# Side-chain swaps in a nanobody against GlcG

Target, the GlcG protein from Pseudomonadota: MTDDDVKAMAAAAEAHAREHHWNVTIAIVDDGGHLLHLHRLEGAGASTAEMATGKARTAVLGRRETKVYEDTIKQGRTAFLSAPLTAMLEGGVPIFVGADIVGAVGVSGVKSEQDAQIARAGIAALGIENV

Starting nanobody, numbered sequentially along its chain: QVQLQESGGGLVQAGGSLRLSCTTSGLTFGGYRMSWFRQAPGEEREFVGAIYASGVVTDYADSVKGRFTISRDNAKNTFYLQMNSLKTEDTAVYYCAALRALVRDRSESYYYWGQGTQVTVSS

Computed backbone of the complex, before any changes:
Amino acid sequence: MTDDDVKAMAAAAEAHAREHHWNVTIAIVDDGGHLLHLHRLEGAGASTAEMATGKARTAVLGRRETKVYEDTIKQGRTAFLSAPLTAMLEGGVPIFVGADIVGAVGVSGVKSEQDAQIARAGIAALGIENV
Amino acid sequence: QVQLQESGGGLVQAGGSLRLSCTTSGLTFGGYRMSWFRQAPGEEREFVGAIYASGVVTDYADSVKGRFTISRDNAKNTFYLQMNSLKTEDTAVYYCAALRALVRDRSESYYYWGQGTQVTVSS
């Protein structure tokens, strides 16, 4: 994942958030879960910085949207709370190229579905097929 | 496979405008960053600007900011470089290039290159 890829995703996610007047933090991580980009938009609460980062990291390490973990816990598998993952809340979206995980986007600050929408808007900037 | 062909080069007077086109094939996958480069005789190849499949433009070289515009027509599989307020120092062979997004190595060996089109700006 190049600097230009990260800049393109960050710009698109930010533009989407600003269009809707959603004050969020946007985090982008590499395939190891290490931070490449973090931007807390004006008006986003301070806790959103760590939340967005945690969502991105959990998405890439787990190779799943963080919504999957939220739903699993919500459906009664509370033993999953002992898993060594953080921010198991919707808003983290992994990035795949074929079968290869290359990173993730994490967003926090508005409703969880809107957080995920912003993350997907960022990834869509690259024009890849992200399944 | 990705194949690129530039067109629209030619002779133009300083202060004039010219529009280059890059026709692409093999972009059925999407996920390419399309770039324009230029090379004057005896000089190293210079980055001009880039655009993603979504239409997001990530950068322009400082030497062309405000004068050049990159755009994409996905229906025609074509990328454009609109060059306005041309200067004699814009004289070069212009290349379009494609790089797959999210590659780990960005060396020139990973670019797909066109053949180039000559732009000559006379005073």

All structures and binding effects were predicted by computation, and none was measured experimentally.

## Trial 1: valine 57 to tyrosine and leucine 99 to arginine

Together, these swaps improved predicted binding over the starting design. Neither original residue had touched the target consistently. In CDR2, Tyr57 now lay against the target's helical Ala8 and Ala11, while in CDR3, Arg99 hydrogen-bonded to target Thr2 and formed salt bridges with Asp4 and Asp5.

A broad ring suits a surface of small alanines, and arginine complements acidic side chains, so either swap could have helped. The gains apparently outweighed the packing lost by binder Val56 and Thr58 against target Ala8, and by binder Tyr52 against target Asp4. The variant became the incumbent, the design to beat.

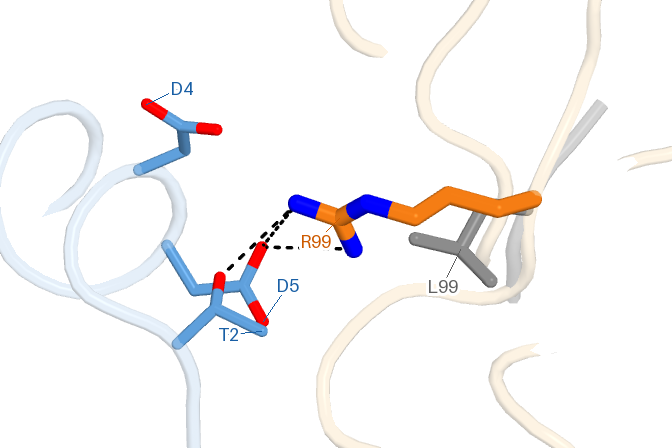
Leucine 99 to arginine, with the old side chain gray, the new one orange, and target Thr2, Asp4 and Asp5 blue. Each close-up shows one of several predicted models, with close polar atoms joined by dashes; the text goes by what most predictions agree on, which may be fewer bonds.

## Trial 2: serine 54 to isoleucine and tyrosine 57 to glutamate

Predicted binding was greatly reduced, and the incumbent stayed. Binder Ser54 had hydrogen-bonded to the backbone of target Ala125, which an isoleucine side chain cannot do. Glutamate also replaced the ring over target Ala8 and Ala11 with a charge. Either loss could have mattered, but the variant could not be placed reliably on the target.

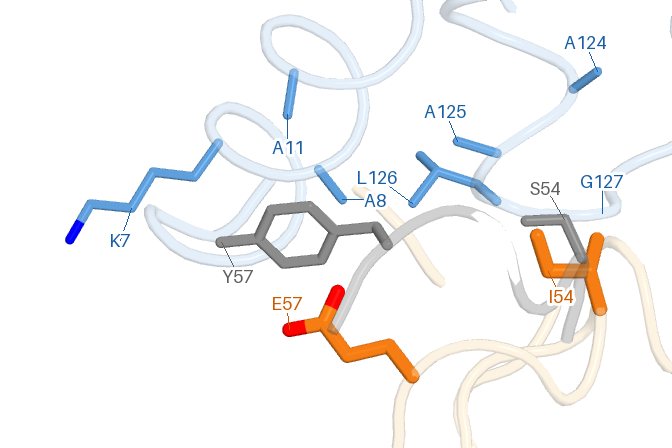
Serine 54 to isoleucine and tyrosine 57 to glutamate, with target Ala8, Ala11 and Ala125.

## Trial 3: glycine 30 to asparagine and leucine 102 to glutamate

This pair was predicted to impair binding severely and was discarded. Binder Gly30 had only grazed the target, but Leu102 had nestled among target Met1, Val97, Val102, Leu126 and Ile128, with its backbone hydrogen-bonded to target Asp5. The cost of burying a charge in that hydrophobic patch was the likelier cause, although no dependable complex emerged and neither swap was tested alone.

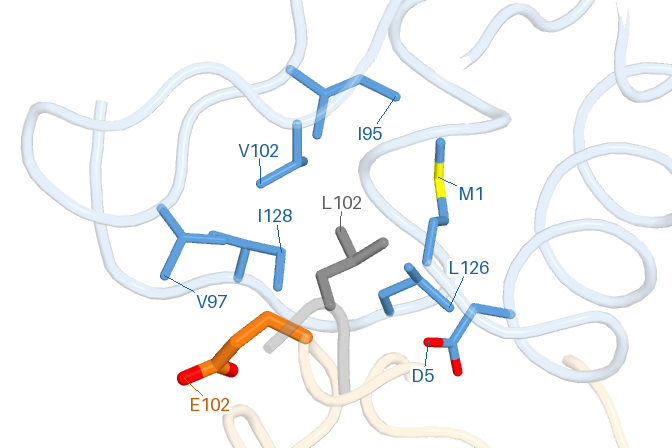
Leucine 102 to glutamate, overlaid on the earlier pose among target Met1, Val97, Val102, Leu126 and Ile128.

## Trial 4: glycine 30 to aspartate and tyrosine 52 to lysine

The predicted effect was strongly negative, so neither swap was kept. Binder Tyr52 had hydrogen-bonded to target Asp5 and the backbone of Asp4, while resting against target Ala8 and Leu126. Lysine offered a complementary charge but probably could not replace that combination of ring and hydroxyl. The variant's placement was uncertain, and binder Asp30 may have contributed.

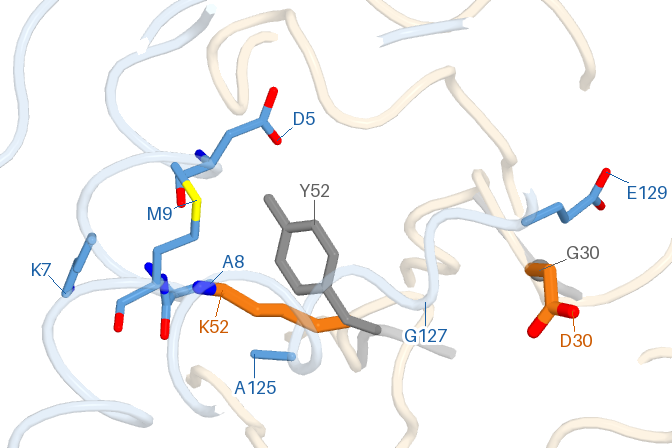
Tyrosine 52 to lysine and glycine 30 to aspartate, overlaid on the earlier pose with target Asp5, Ala8, Gly127 and Glu129.

## Trial 5: alanine 53 to threonine

This swap was predicted to improve binding, and Thr53 joined the incumbent. Like the alanine before it, the threonine only brushed target Leu126 and Gly127, so the contacts did not explain the gain.

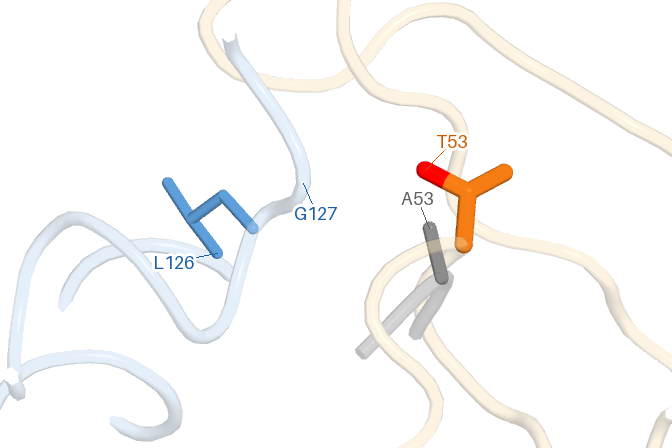
Alanine 53 to threonine, beside target Leu126 and Gly127.

## Trial 6: arginine 104 to glycine and tyrosine 110 to serine

Predicted binding was improved, and both swaps were carried forward. Binder Arg104 had formed a salt bridge with target Asp31 and leaned on target Val102, whereas glycine merely skimmed target Thr2. Binder position 110 made no lasting contact before or after.

Elsewhere, binder Arg106 gained packing against target Thr2. CDR3 may have settled more favorably, but the benefit could not be assigned to either swap.

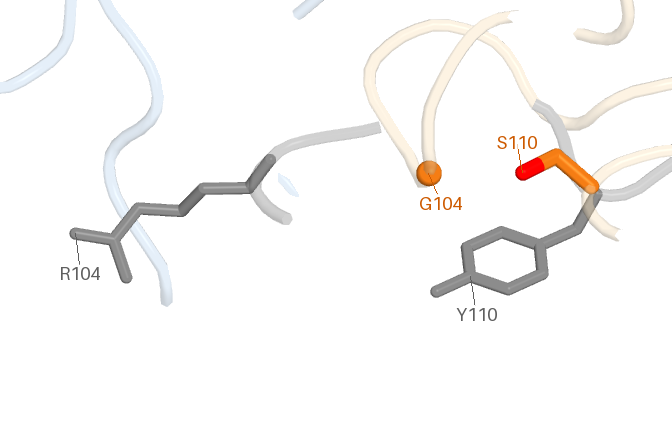
Arginine 104 to glycine and tyrosine 110 to serine, with the old binder overlaid on the new pose and no target residue near enough to draw.

## Trial 7: glycine 31 to lysine

Lysine sharply reduced predicted binding and was rejected. In CDR1, Gly31 had made a main-chain hydrogen bond to the backbone of target Gly127, whereas Lys31 held no steady contact. Glycine's small size and conformational freedom probably allowed the two backbones to meet.

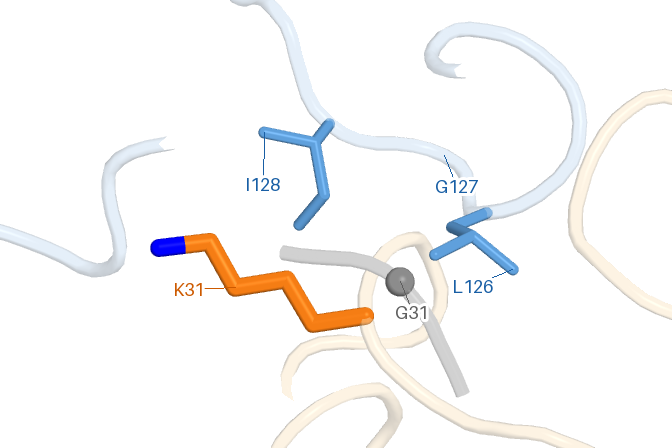
Glycine 31 to lysine, with target Leu126, Gly127 and Ile128.

## Trial 8: valine 56 to threonine

Predicted binding was essentially unchanged, and the incumbent kept its valine. Binder Val56 had packed against target Ala125, which the similarly shaped but more polar threonine touched only lightly. That packing therefore seemed to contribute little.

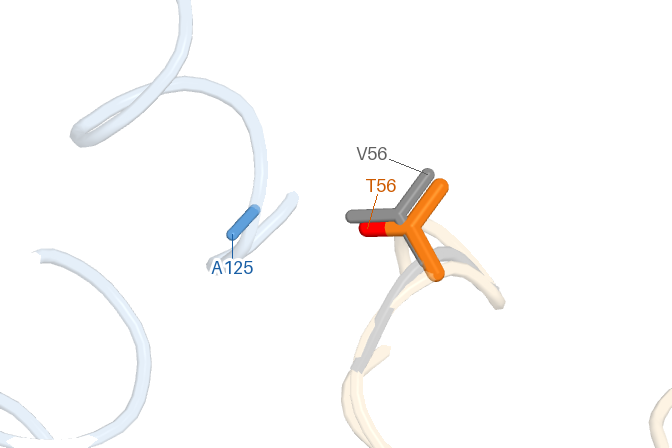
Valine 56 to threonine, beside target Ala125.

## Trial 9: valine 56 to threonine and arginine 106 to proline

The predicted effect was roughly neutral, leaving the incumbent in place. Binder Thr56 again loosened the contact with target Ala125. Proline gave up the arginine's salt bridge to target Asp4 and most of its contact with Thr2. Those interactions appeared dispensable, perhaps because binder Arg33 also paired with Asp4.

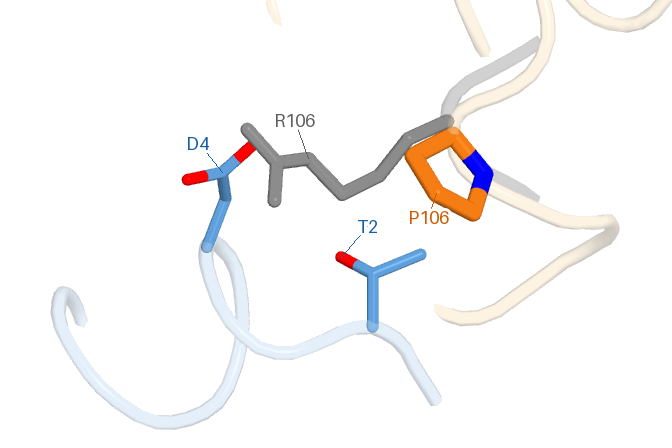
Arginine 106 to proline, with target Thr2 and Asp4.

## Trial 10: serine 54 to leucine

This swap was predicted to impair binding and was dropped. Leucine lay against target Gly127 but lost the serine's hydrogen bond and packing with target Ala125. Binder Arg106 also lost its packing against target Thr2. Added hydrophobic bulk was apparently a poor trade for a small hydroxyl that reached the target backbone.

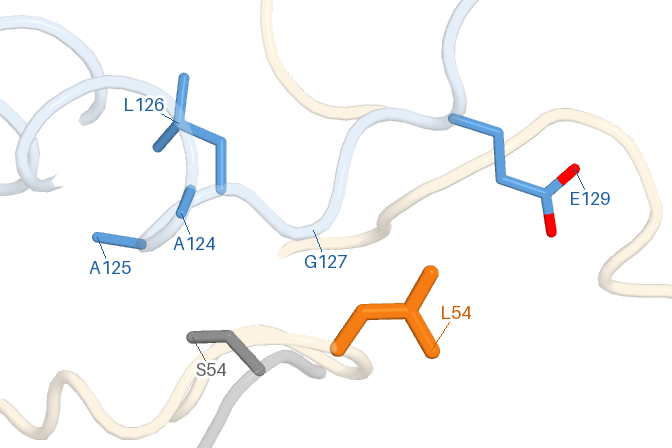
Serine 54 to leucine, with target Ala125, Leu126 and Gly127.

## Trial 11: glycine 30 to isoleucine and arginine 33 to asparagine

Predicted binding was reduced, and the incumbent stood. Binder Ile30, like the glycine, only skirted the target loop around Gly127. The shorter, neutral Asn33 lost the arginine's salt bridge and packing with target Asp4. That loss plausibly outweighed a new contact between binder Leu102 and target Ile95, though an effect of Ile30 could not be excluded.

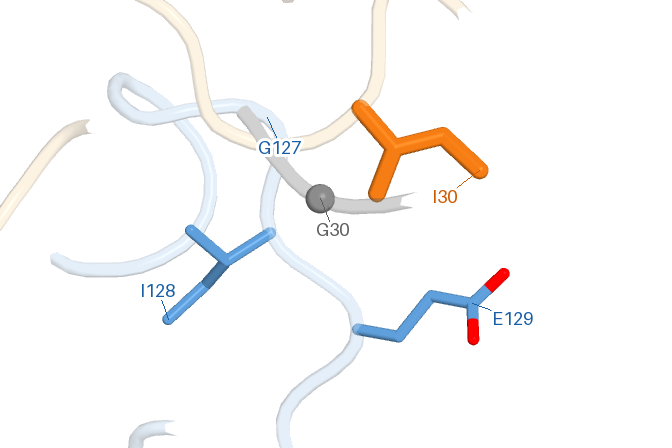
Glycine 30 to isoleucine, with target Gly127, Ile128 and Glu129.

## Trial 12: glycine 31 to tyrosine and serine 54 to glycine

The pair had a large negative effect on predicted binding and was set aside. Binder Tyr31 packed against target Ile128 and hydrogen-bonded to the backbone of Glu129, and binder Arg99 regained a salt bridge with target Asp4. However, the original hydrogen bonds to the backbone of target Gly127 and Ala125 were gone. The new contacts apparently could not compensate, consistent with the earlier single swaps at these positions.

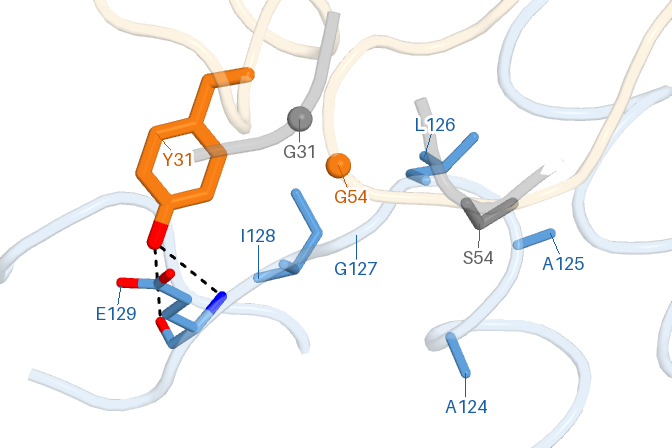
Glycine 31 to tyrosine and serine 54 to glycine, with target Ala124 through Glu129.

## Trial 13: serine 54 to glycine and tyrosine 57 to lysine

These swaps greatly reduced predicted binding, and neither was adopted. Glycine removed the hydroxyl that had reached target Ala125, and lysine lacked the flat ring that had covered target Ala8 and Ala11. With no trustworthy model of the complex, both explanations remained tentative.

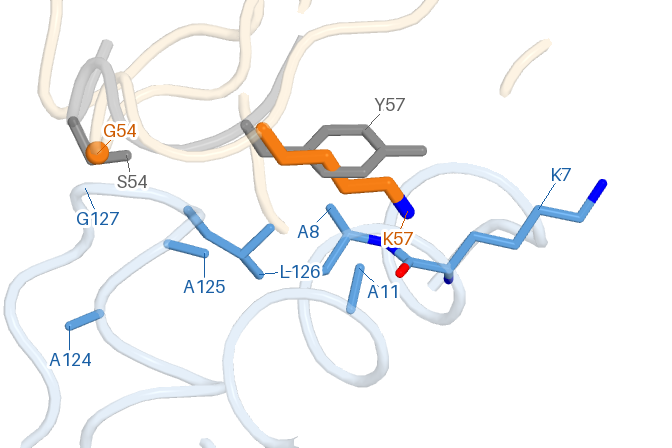
Serine 54 to glycine and tyrosine 57 to lysine, overlaid on the earlier pose with target Ala8, Ala11 and Ala125.

## Trial 14: arginine 106 to lysine

Lysine left predicted binding about the same, so arginine stayed. It preserved the packing against target Thr2 and the salt bridge to Asp4, and also paired with target Asp3. Binder Leu102 gained contact with target Ile95. As the proline variant had suggested, charge pairing from position 106 seemed to matter little.

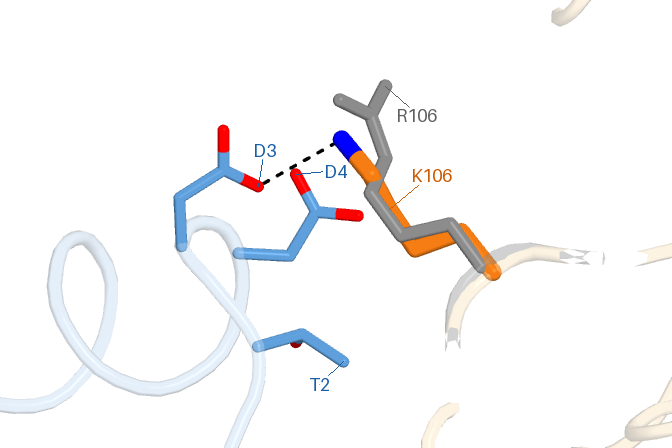
Arginine 106 to lysine, with target Thr2, Asp3 and Asp4.

## Trial 15: threonine 53 to tyrosine

No appreciable change in binding was predicted, and the incumbent retained threonine. Tyrosine rested on target Leu126 and Gly127, and its backbone hydrogen-bonded to that of Ala125. Binder Ser54 switched to bonding with Ala125 through its own backbone. Binder Tyr52 and Val56 gained packing, while Arg106 lost some. These changes may have offset one another.

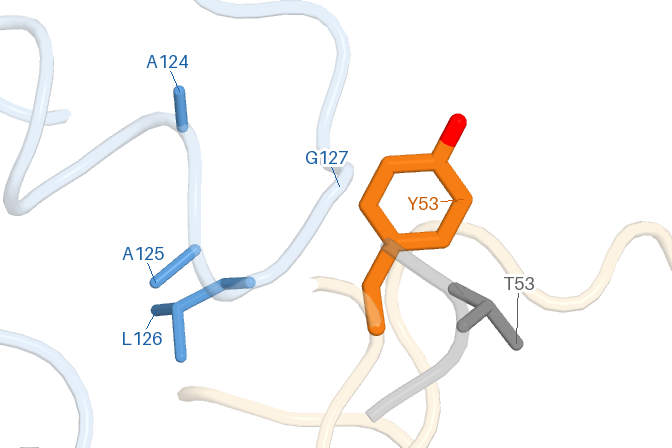
Threonine 53 to tyrosine, with target Ala124 through Gly127.

## Trial 16: tyrosine 57 to asparagine and arginine 106 to threonine

This combination was predicted to impair binding heavily and was rejected. Binder Asn57 lost the ring's hold on target Ala8 and Ala11, while Thr106 still met target Thr2 but could not form a salt bridge with Asp4. Because position 106 had already tolerated losing its charge, removal of the tyrosine was the more probable cause.

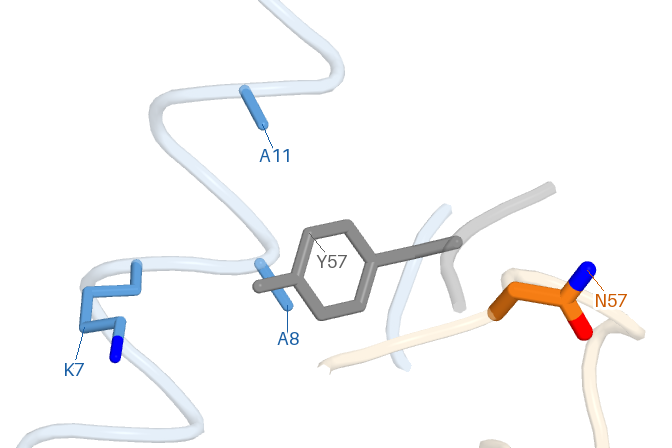
Tyrosine 57 to asparagine, with target Lys7, Ala8 and Ala11.

## Trial 17: threonine 53 to asparagine and alanine 101 to asparagine

The predicted effect was strongly negative, and the incumbent remained. Binder Ala101 had sat against target Leu126, where a larger, polar amide may have fitted poorly. Position 53 had accepted even tyrosine, which cast suspicion on Asn101, but the swaps were not separated and the variant had no reliable binding orientation.

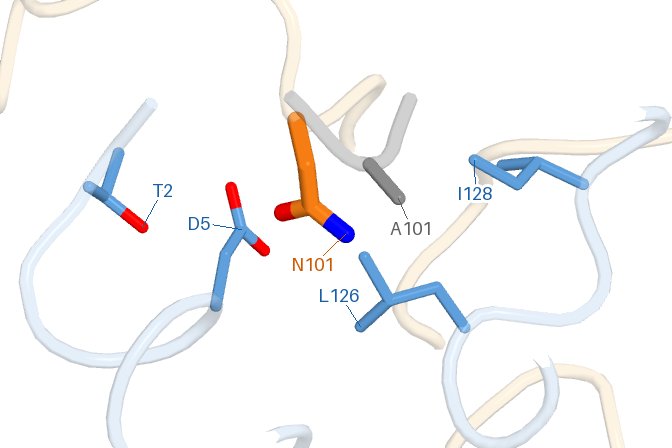
Alanine 101 to asparagine, overlaid on the earlier pose with target Thr2, Asp5, Leu126 and Ile128.

## The resulting design and the target's preferences

The best design overall was the incumbent from trial 6: QVQLQESGGGLVQAGGSLRLSCTTSGLTFGGYRMSWFRQAPGEEREFVGAIYTSGVYTDYADSVKGRFTISRDNAKNTFYLQMNSLKTEDTAVYYCAARRALVGDRSESSYYWGQGTQVTVSS

It carried alanine 53 to threonine, valine 57 to tyrosine, leucine 99 to arginine, arginine 104 to glycine and tyrosine 110 to serine. Predicted binding was greatly improved over the start, and the interface was modelled with confidence.

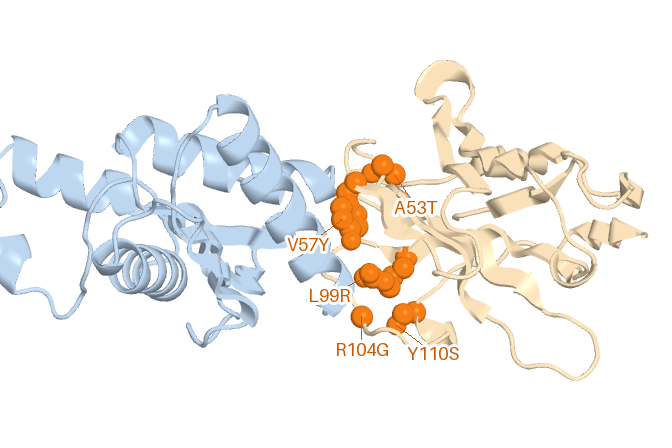
The whole final complex, with the target pale blue, the binder pale orange and side chains that differ from the start as orange spheres.

The predictions favored a binder that covered the target's nonpolar surfaces: an aromatic ring at position 57 over target Ala8 and Ala11, leucine at 102 in the hydrophobic patch, and a small alanine at 101 against target Leu126. At the target's acidic Asp4 and Asp5, they favored arginines at binder positions 33 and 99 and a hydrogen-bonding tyrosine at 52. Much of this evidence came from paired swaps. Single swaps supported keeping binder Gly31 and Ser54, small residues that bonded to the target backbone at Gly127 and Ala125, and preferred threonine to alanine at 53.

Binder positions 56 and 106 tolerated some variation, as did 53 with tyrosine. The predictions disfavored bulk at 31 or 54, removal of the charge at 33, and variants that put charged or amide side chains at 52, 57, 101 or 102.